Student: The target is an HTH araC/xylS-type domain-containing protein from an unclassified Devosia, possibly just one domain: MNMLDMRANEVETQLVDAVAAALKSRLARPIPAYLRRDRRGSGGLAAWQENRVARHIVDNADRPLRVSKLADLAGLSSSHFSRAFRASFGLSPHKMLAHHRIMQAKHLLLSTDLPLSEIASACGYVDQSHFSRRFHRHTSTSPGRWRRDHQCPPISKGQVHA

The starting binder is a 71-residue minibinder: MSYSELVRLLREAAEEGAESHVLVDGREARVAFRKDEDDGTYVADVYLEGRRYELNQYTIFIMLVRAAERQ

Co-folded model of the target and the binder:
Amino acid sequence: MNMLDMRANEVETQLVDAVAAALKSRLARPIPAYLRRDRRGSGGLAAWQENRVARHIVDNADRPLRVSKLADLAGLSSSHFSRAFRASFGLSPHKMLAHHRIMQAKHLLLSTDLPLSEIASACGYVDQSHFSRRFHRHTSTSPGRWRRDHQCPPISKGQVHA
Amino acid sequence: MSYSELVRLLREAAEEGAESHVLVDGREARVAFRKDEDDGTYVADVYLEGRRYELNQYTIFIMLVRAAERQ
Repeated sequence: MNMLDMRANEVETQLVDAVAAALKSRLARPIPAYLRRDRRGSGGLAAWQENRVARHIVDNADRPLRVSKLADLAGLSSSHFSRAFRASFGLSPHKMLAHHRIMQAKHLLLSTDLPLSEIASACGYVDQSHFSRRFHRHTSTSPGRWRRDHQCPPISKGQVHA
Repeated sequence: MSYSELVRLLREAAEEGAESHVLVDGREARVAFRKDEDDGTYVADVYLEGRRYELNQYTIFIMLVRAAERQ
């Protein structure tokens, strides 16, 4: 574990705390009874199932996704799980993994000088060409161009970037 | 909190154009919510110590799950 990984963990904790604090007043609002009624009857996952499968996708993002493993964690058959996952999240497990991998790639593109091939490998892509196509699909630009467009010049003392 | 509850909160915040100034570990942060025009997901922009961090609804959910498991 290097210093960049430790710094990223600290920033992640601060980011999640900021978002949670910003949502706090909305969490206190009463939920109308019709919104609390039997959402599970629509075929979705329960909250504990959502949490367990999302955790697994994140912890194993650098390797191939096994839908049978996710189904086991949720206590469901694979076919039932696939339908319930889509009902809850609005996309497939593979698409959720793709979104997470792209977020990881953006962080590596900005926080490191790693070549694109190493970023591709770290995010679970088979090679740089595959990574570039998936990245373009999500961001409408290549990873190299995206990095150049989002790189800041050397930071001026005391200046806040807008 | 379920994923659908999180998405509802993010949608409401984005529709209201909500911005919040919060303290995180003694540091000021500004959080703004929006809908991403390209993929339709909801996004939080977190401004912290002179940097802007973009977090989509999936990332926010996963980060909240990880935080809950730590404590």

Where do they meet?

Tutor: Mainly along the target's helix from Val11 to Leu27, and on a largely hydrophobic surface including its Ala54, Val58, Phe89, Met96 and Met103. All structures and binding effects here are computed, and no experiment has checked them.

Student: What do the binder replacements Y3R and A13S do?

Tutor: They are predicted to diminish binding greatly. In the binder's first helix, Tyr3 rests on target Phe89 and makes a backbone hydrogen bond to target Glu50, while Ala13 meets target Arg26. The candidate has no reliable placement, perhaps because both positions become more polar.

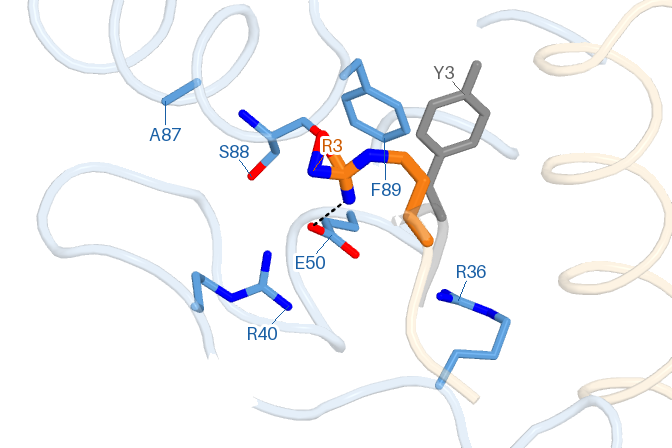
Y3R near target Glu50 and Phe89, with the old side chain gray, the new one orange and target residues blue. In every panel, a dashed line is a polar contact in that particular model; the description keeps to bonds found in a majority of the models.

Student: And L6M, F61L and I62W?

Tutor: This candidate is less likely to bind, by the model. In the binder's second helix, Leu61 reaches target Met96 but lacks Phe61's contacts with target Glu50 and Phe89. Trp62 adds target His100 and Met103, though neighboring contacts disappear, possibly through crowding. Binder position 6 hardly participates either way.

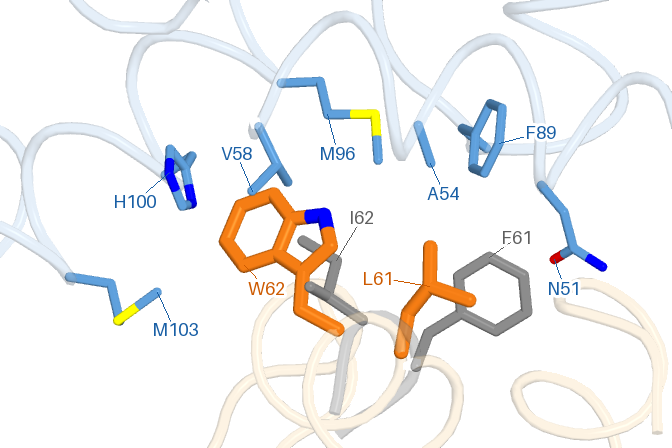
F61L and I62W among target Ala54, Val58, Phe89 and Met96.

Student: What about E49L with L64Q?

Tutor: The pair is predicted to be harmless, without a gain, so the starting design remains the current lead. The binder's loop loses a salt bridge to target Arg7, and Gln64 only grazes target Val16, where Leu64 packs. Neither contact seems essential.

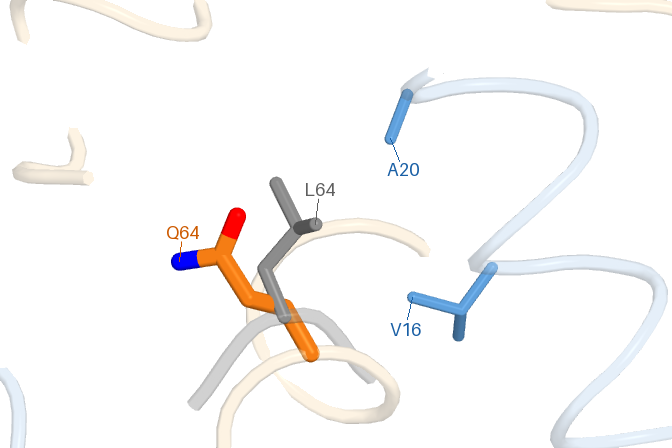
L64Q beside target Val16 and Ala20.

Student: How do L9E and F61L fare?

Tutor: They are predicted to destabilize the complex severely, leaving no dependable arrangement. Binder Leu9 normally lies against target Arg26 and Leu27. Since the earlier candidate with F61L still docks, a charge at this greasy contact may be the added burden.

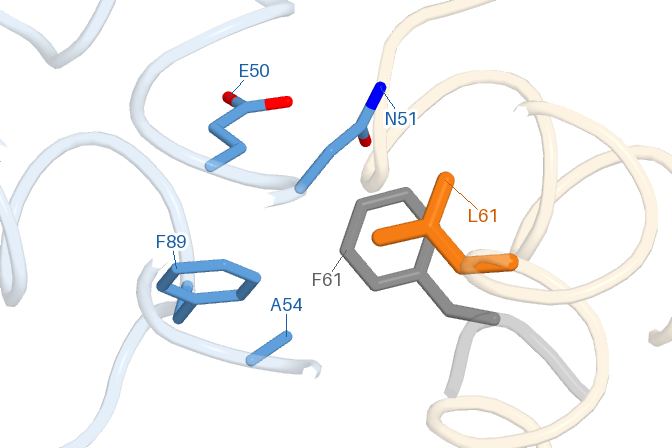
F61L near target Glu50, Ala54 and Phe89.

Student: What happens with R27K and V65A?

Tutor: They are predicted to boost binding, and both enter the current lead. Binder position 27, on a strand, just brushes target Gln14 before and after. Ala65 trades Val65's packing on target Asn51 for light touches there and on target Ala54 and Arg55. Binder Met1 gains a backbone hydrogen bond to that Asn51, and binder Arg51 meets target Leu110. A smaller side chain may let the helix settle, though neither replacement is isolated.

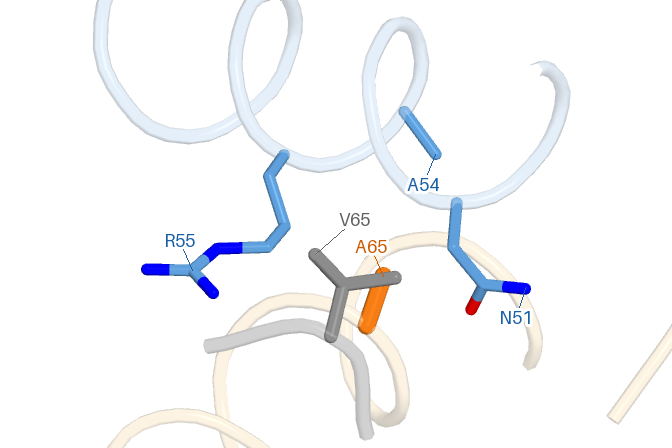
V65A facing target Asn51, Ala54 and Arg55.

Student: And R52Y with E69I?

Tutor: These are predicted to be harmful. Binder position 52 loses a faint contact with target Leu110. Ile69 still leans on target Arg55 and removes Glu69's repulsion with target Asp59, but gives up the salt bridge to Arg55. Which change matters is unclear.

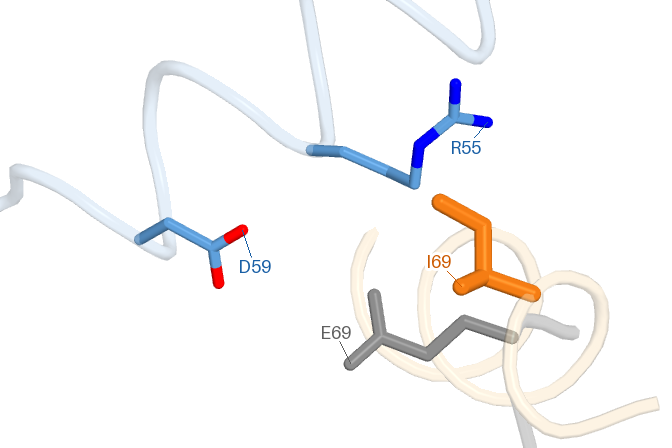
E69I beside target Arg55 and Asp59.

Student: What do E54H and M63I do?

Tutor: The model makes this candidate less likely to bind. Binder position 54 stays marginal, and Ile63 keeps Met63's partners, target Glu12 and Val16. However, binder Met1 loses its hydrogen bond, and binder Arg51 and Tyr53 stop packing on target Leu110. Isoleucine's branching near the backbone might fit this helix poorly.

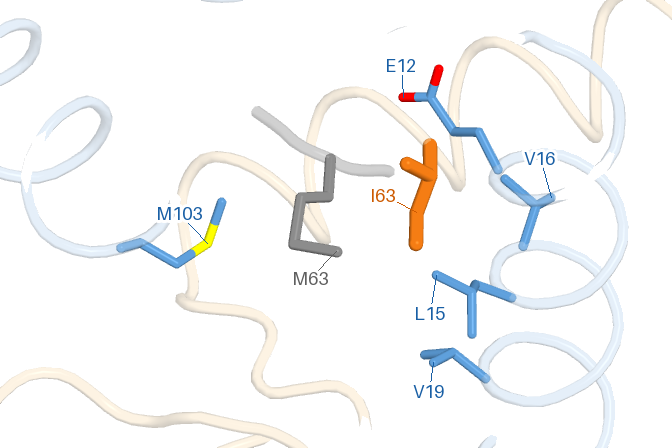
M63I near target Glu12, Val16 and Met103.

Student: What about L10E and R34E?

Tutor: Binding is predicted to diminish sharply. Glu10 abandons Leu10's contact with target Leu23, and binder Phe33 loses target Ala22. Binder position 34 has no lasting contact in either form, so charge on the hydrophobic patch is the likelier cause.

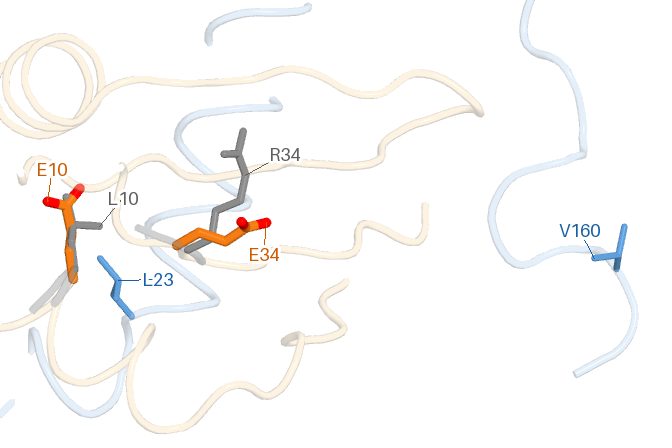
L10E and R34E, with target Leu23 and Val160.

Student: And Y3R paired with M63L?

Tutor: That is predicted to be very harmful. No trustworthy complex emerges to replace binder Tyr3's hold on target Phe89, or binder Met63's on target Glu12 and Val16. Both candidates containing Y3R behave this way, suggesting the aromatic ring matters.

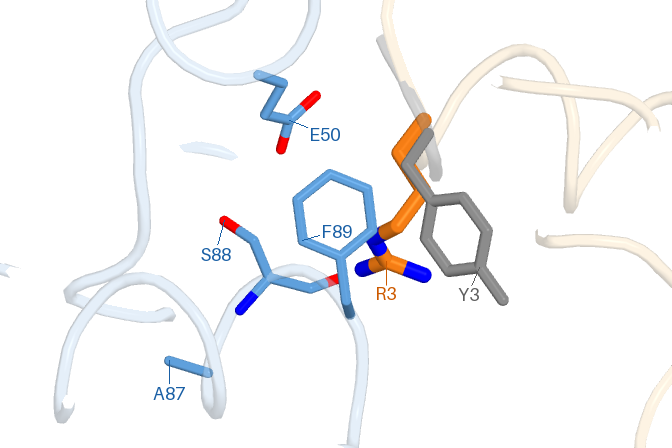
Y3R near target Glu50, Ser88 and Phe89.

Student: How about S20R and R51Y?

Tutor: They are predicted to destabilize the complex. Binder Arg20 meets target Ala22 just as serine does. On the binder's fourth strand, Arg51 packs against target Leu110 and hydrogen-bonds to its backbone, whereas Tyr51 merely skims it and target Cys152 and Pro154. Losing that bond plausibly contributes.

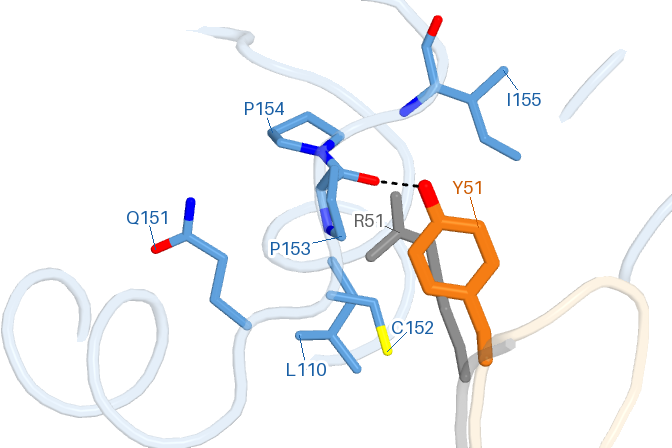
R51Y near target Leu110, Cys152 and Pro154.

Student: What follows from E5Q and A29G?

Tutor: Binding is predicted to diminish. Gln5 loosens Glu5's contact with target Ile31, and Gly29 loses alanine's slight touch on target Ala18. These small changes explain little, although glycine can also weaken a binder strand.

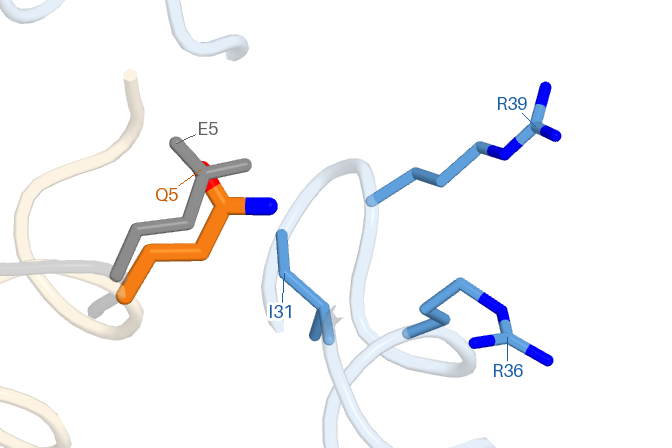
E5Q near target Ile31, Arg36 and Arg39.

Student: And V22W with E69Q?

Tutor: By the model, this candidate is less likely to bind. Binder Val22 lies over target Ala18, Ala21 and Ala22. Trp22 loses Ala18, and binder Ser20 loses Ala22, so the ring may be too bulky for this flat patch. Gln69 turns the salt bridge with target Arg55 into a hydrogen bond.

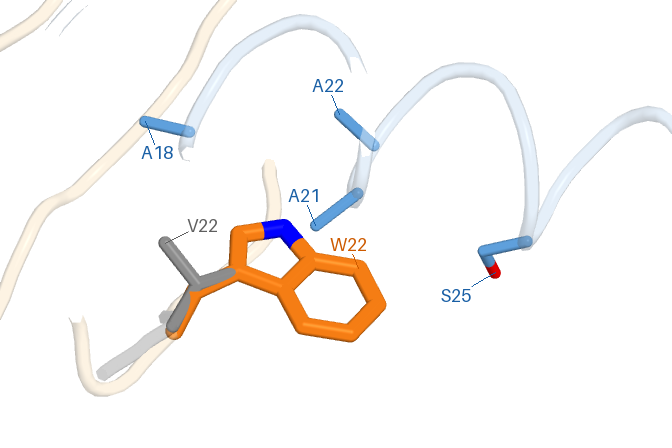
V22W over target Ala18, Ala21 and Ala22.

Student: What do M63L, R66K and E69A do?

Tutor: Together they are predicted to stabilize the complex, and the current lead takes them all. Leu63 adds target Met103 to its contacts with Glu12 and Val16. Lys66 exchanges arginine's salt bridge to target Asp59 and hydrogen bond to target Val58's backbone for a bridge to target Glu12 and a bond to target Asn9. Ala69 still meets target Arg55, with neither the salt bridge nor the repulsion from Asp59. Credit cannot be divided, but that bridge looks dispensable, and Y3R looks more responsible for the earlier result with M63L.

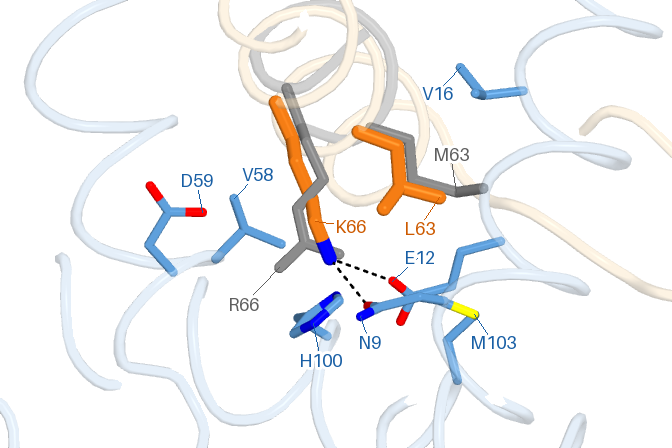
M63L and R66K near target Asn9, Glu12, Asp59 and Met103.

Student: How do F33W and I62L fare?

Tutor: They are predicted to diminish binding substantially. On the binder's second strand, Trp33 keeps target Leu23 but loses Phe33's contact with target Ala22. The binder shifts, and Leu62 meets target Ile57 and Val58 instead of Ala54, Met96 and His100. Binder Met1 and Arg51 lose their hydrogen bonds. The larger ring may displace the binder.

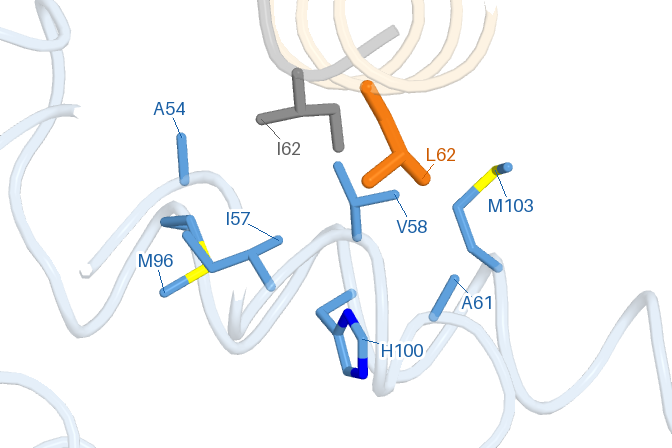
I62L among target Ala54, Ile57, Val58 and Met96.

Student: What about L55D and Y58H?

Tutor: This candidate is much less likely to bind, by the model, and finds no convincing position. Binder Leu55 normally covers target Leu15, while binder Tyr58 meets target Leu91, Met96 and His99. Burying aspartate against leucine would probably be costly.

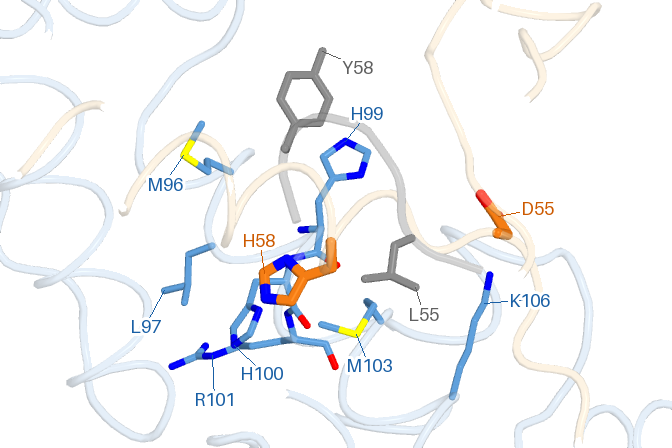
Y58H and L55D, laid onto the earlier design's pose, near target Met96, His99 and Met103.

Student: And Y58H with I62L?

Tutor: This pairing is predicted to be helpful, and both join the current lead. His58 gives up target His99, keeps Leu91 and Met96, and hydrogen-bonds to target Phe89's backbone. Leu62 retains target Ala54, Met96 and His100 while adding Ile57 and Val58, apparently filling the hydrophobic surface better. This points toward F33W and L55D as the problems in the previous two candidates.

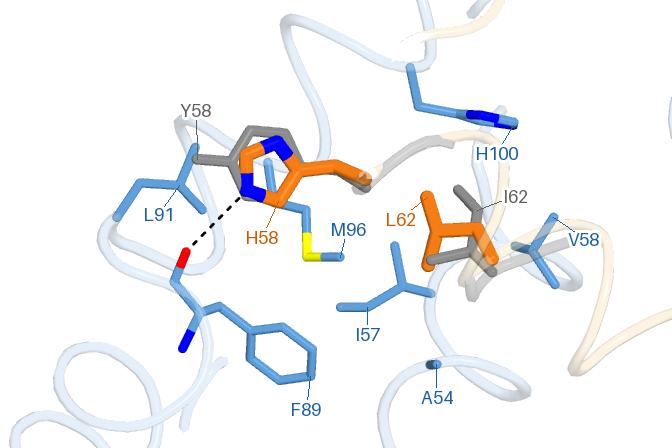
I62L and Y58H among target Ile57, Val58, Phe89 and Met96.

Student: What do I60V and L64A do?

Tutor: They are predicted to destabilize the complex. Both shorten side chains on the binder's second helix, reducing packing on target Val19 and Val16, respectively, to glancing contact. Binder Arg70 also loses its salt bridge to target Asp17. Since L64Q is tolerated in an earlier candidate, shrinking position 60, or both together, may be what matters.

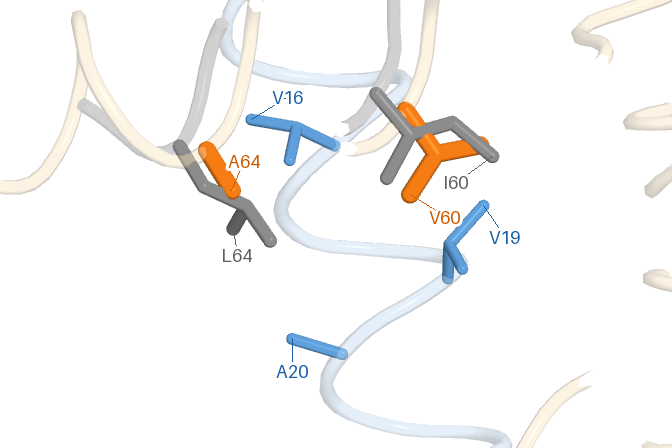
I60V and L64A facing target Val16, Val19 and Ala20.

Student: Which design is best overall?

Tutor: The one carrying R27K, Y58H, I62L, M63L, V65A, R66K and E69A. It is predicted to bind far better than the start, with a confidently modeled interface: MSYSELVRLLREAAEEGAESHVLVDGKEARVAFRKDEDDGTYVADVYLEGRRYELNQHTIFLLLAKAAARQ

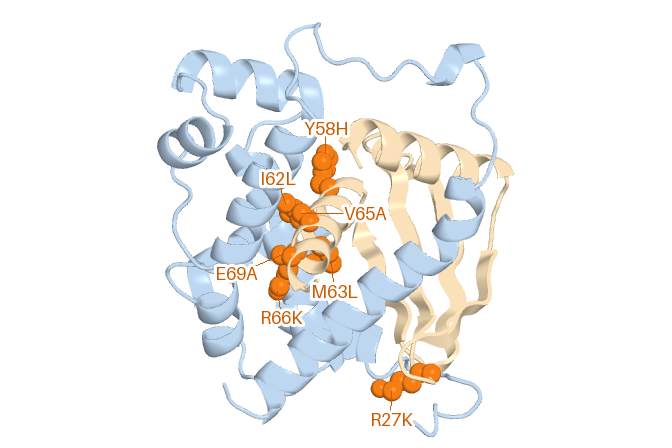
The whole final complex, with the target pale blue, the binder pale orange and side chains that differ from the start as orange spheres.

Student: So what does this target want from a binder?

Tutor: The predictions favor hydrophobic cover along the target's Val11 to Leu27 helix, from binder Leu9, Leu10, Val22, Phe33, Leu55, Ile60 and Leu63. They favor aromatic Tyr3 and Phe61 against target Phe89, Leu62 between target Ala54 and His100, and small alanines at 65 and 69 facing target Arg55. Binder His58 and Arg51 supply hydrogen bonds to the target's backbone.

Because replacements come in groups, individual effects remain inferences. Still, the predictions argue against charge at binder positions 3, 9, 10 and 55, tryptophan at 22, 33 or 62, and trimming 60 and 64 together. Well-fitted nonpolar packing appears to matter more than the salt bridges at the edges.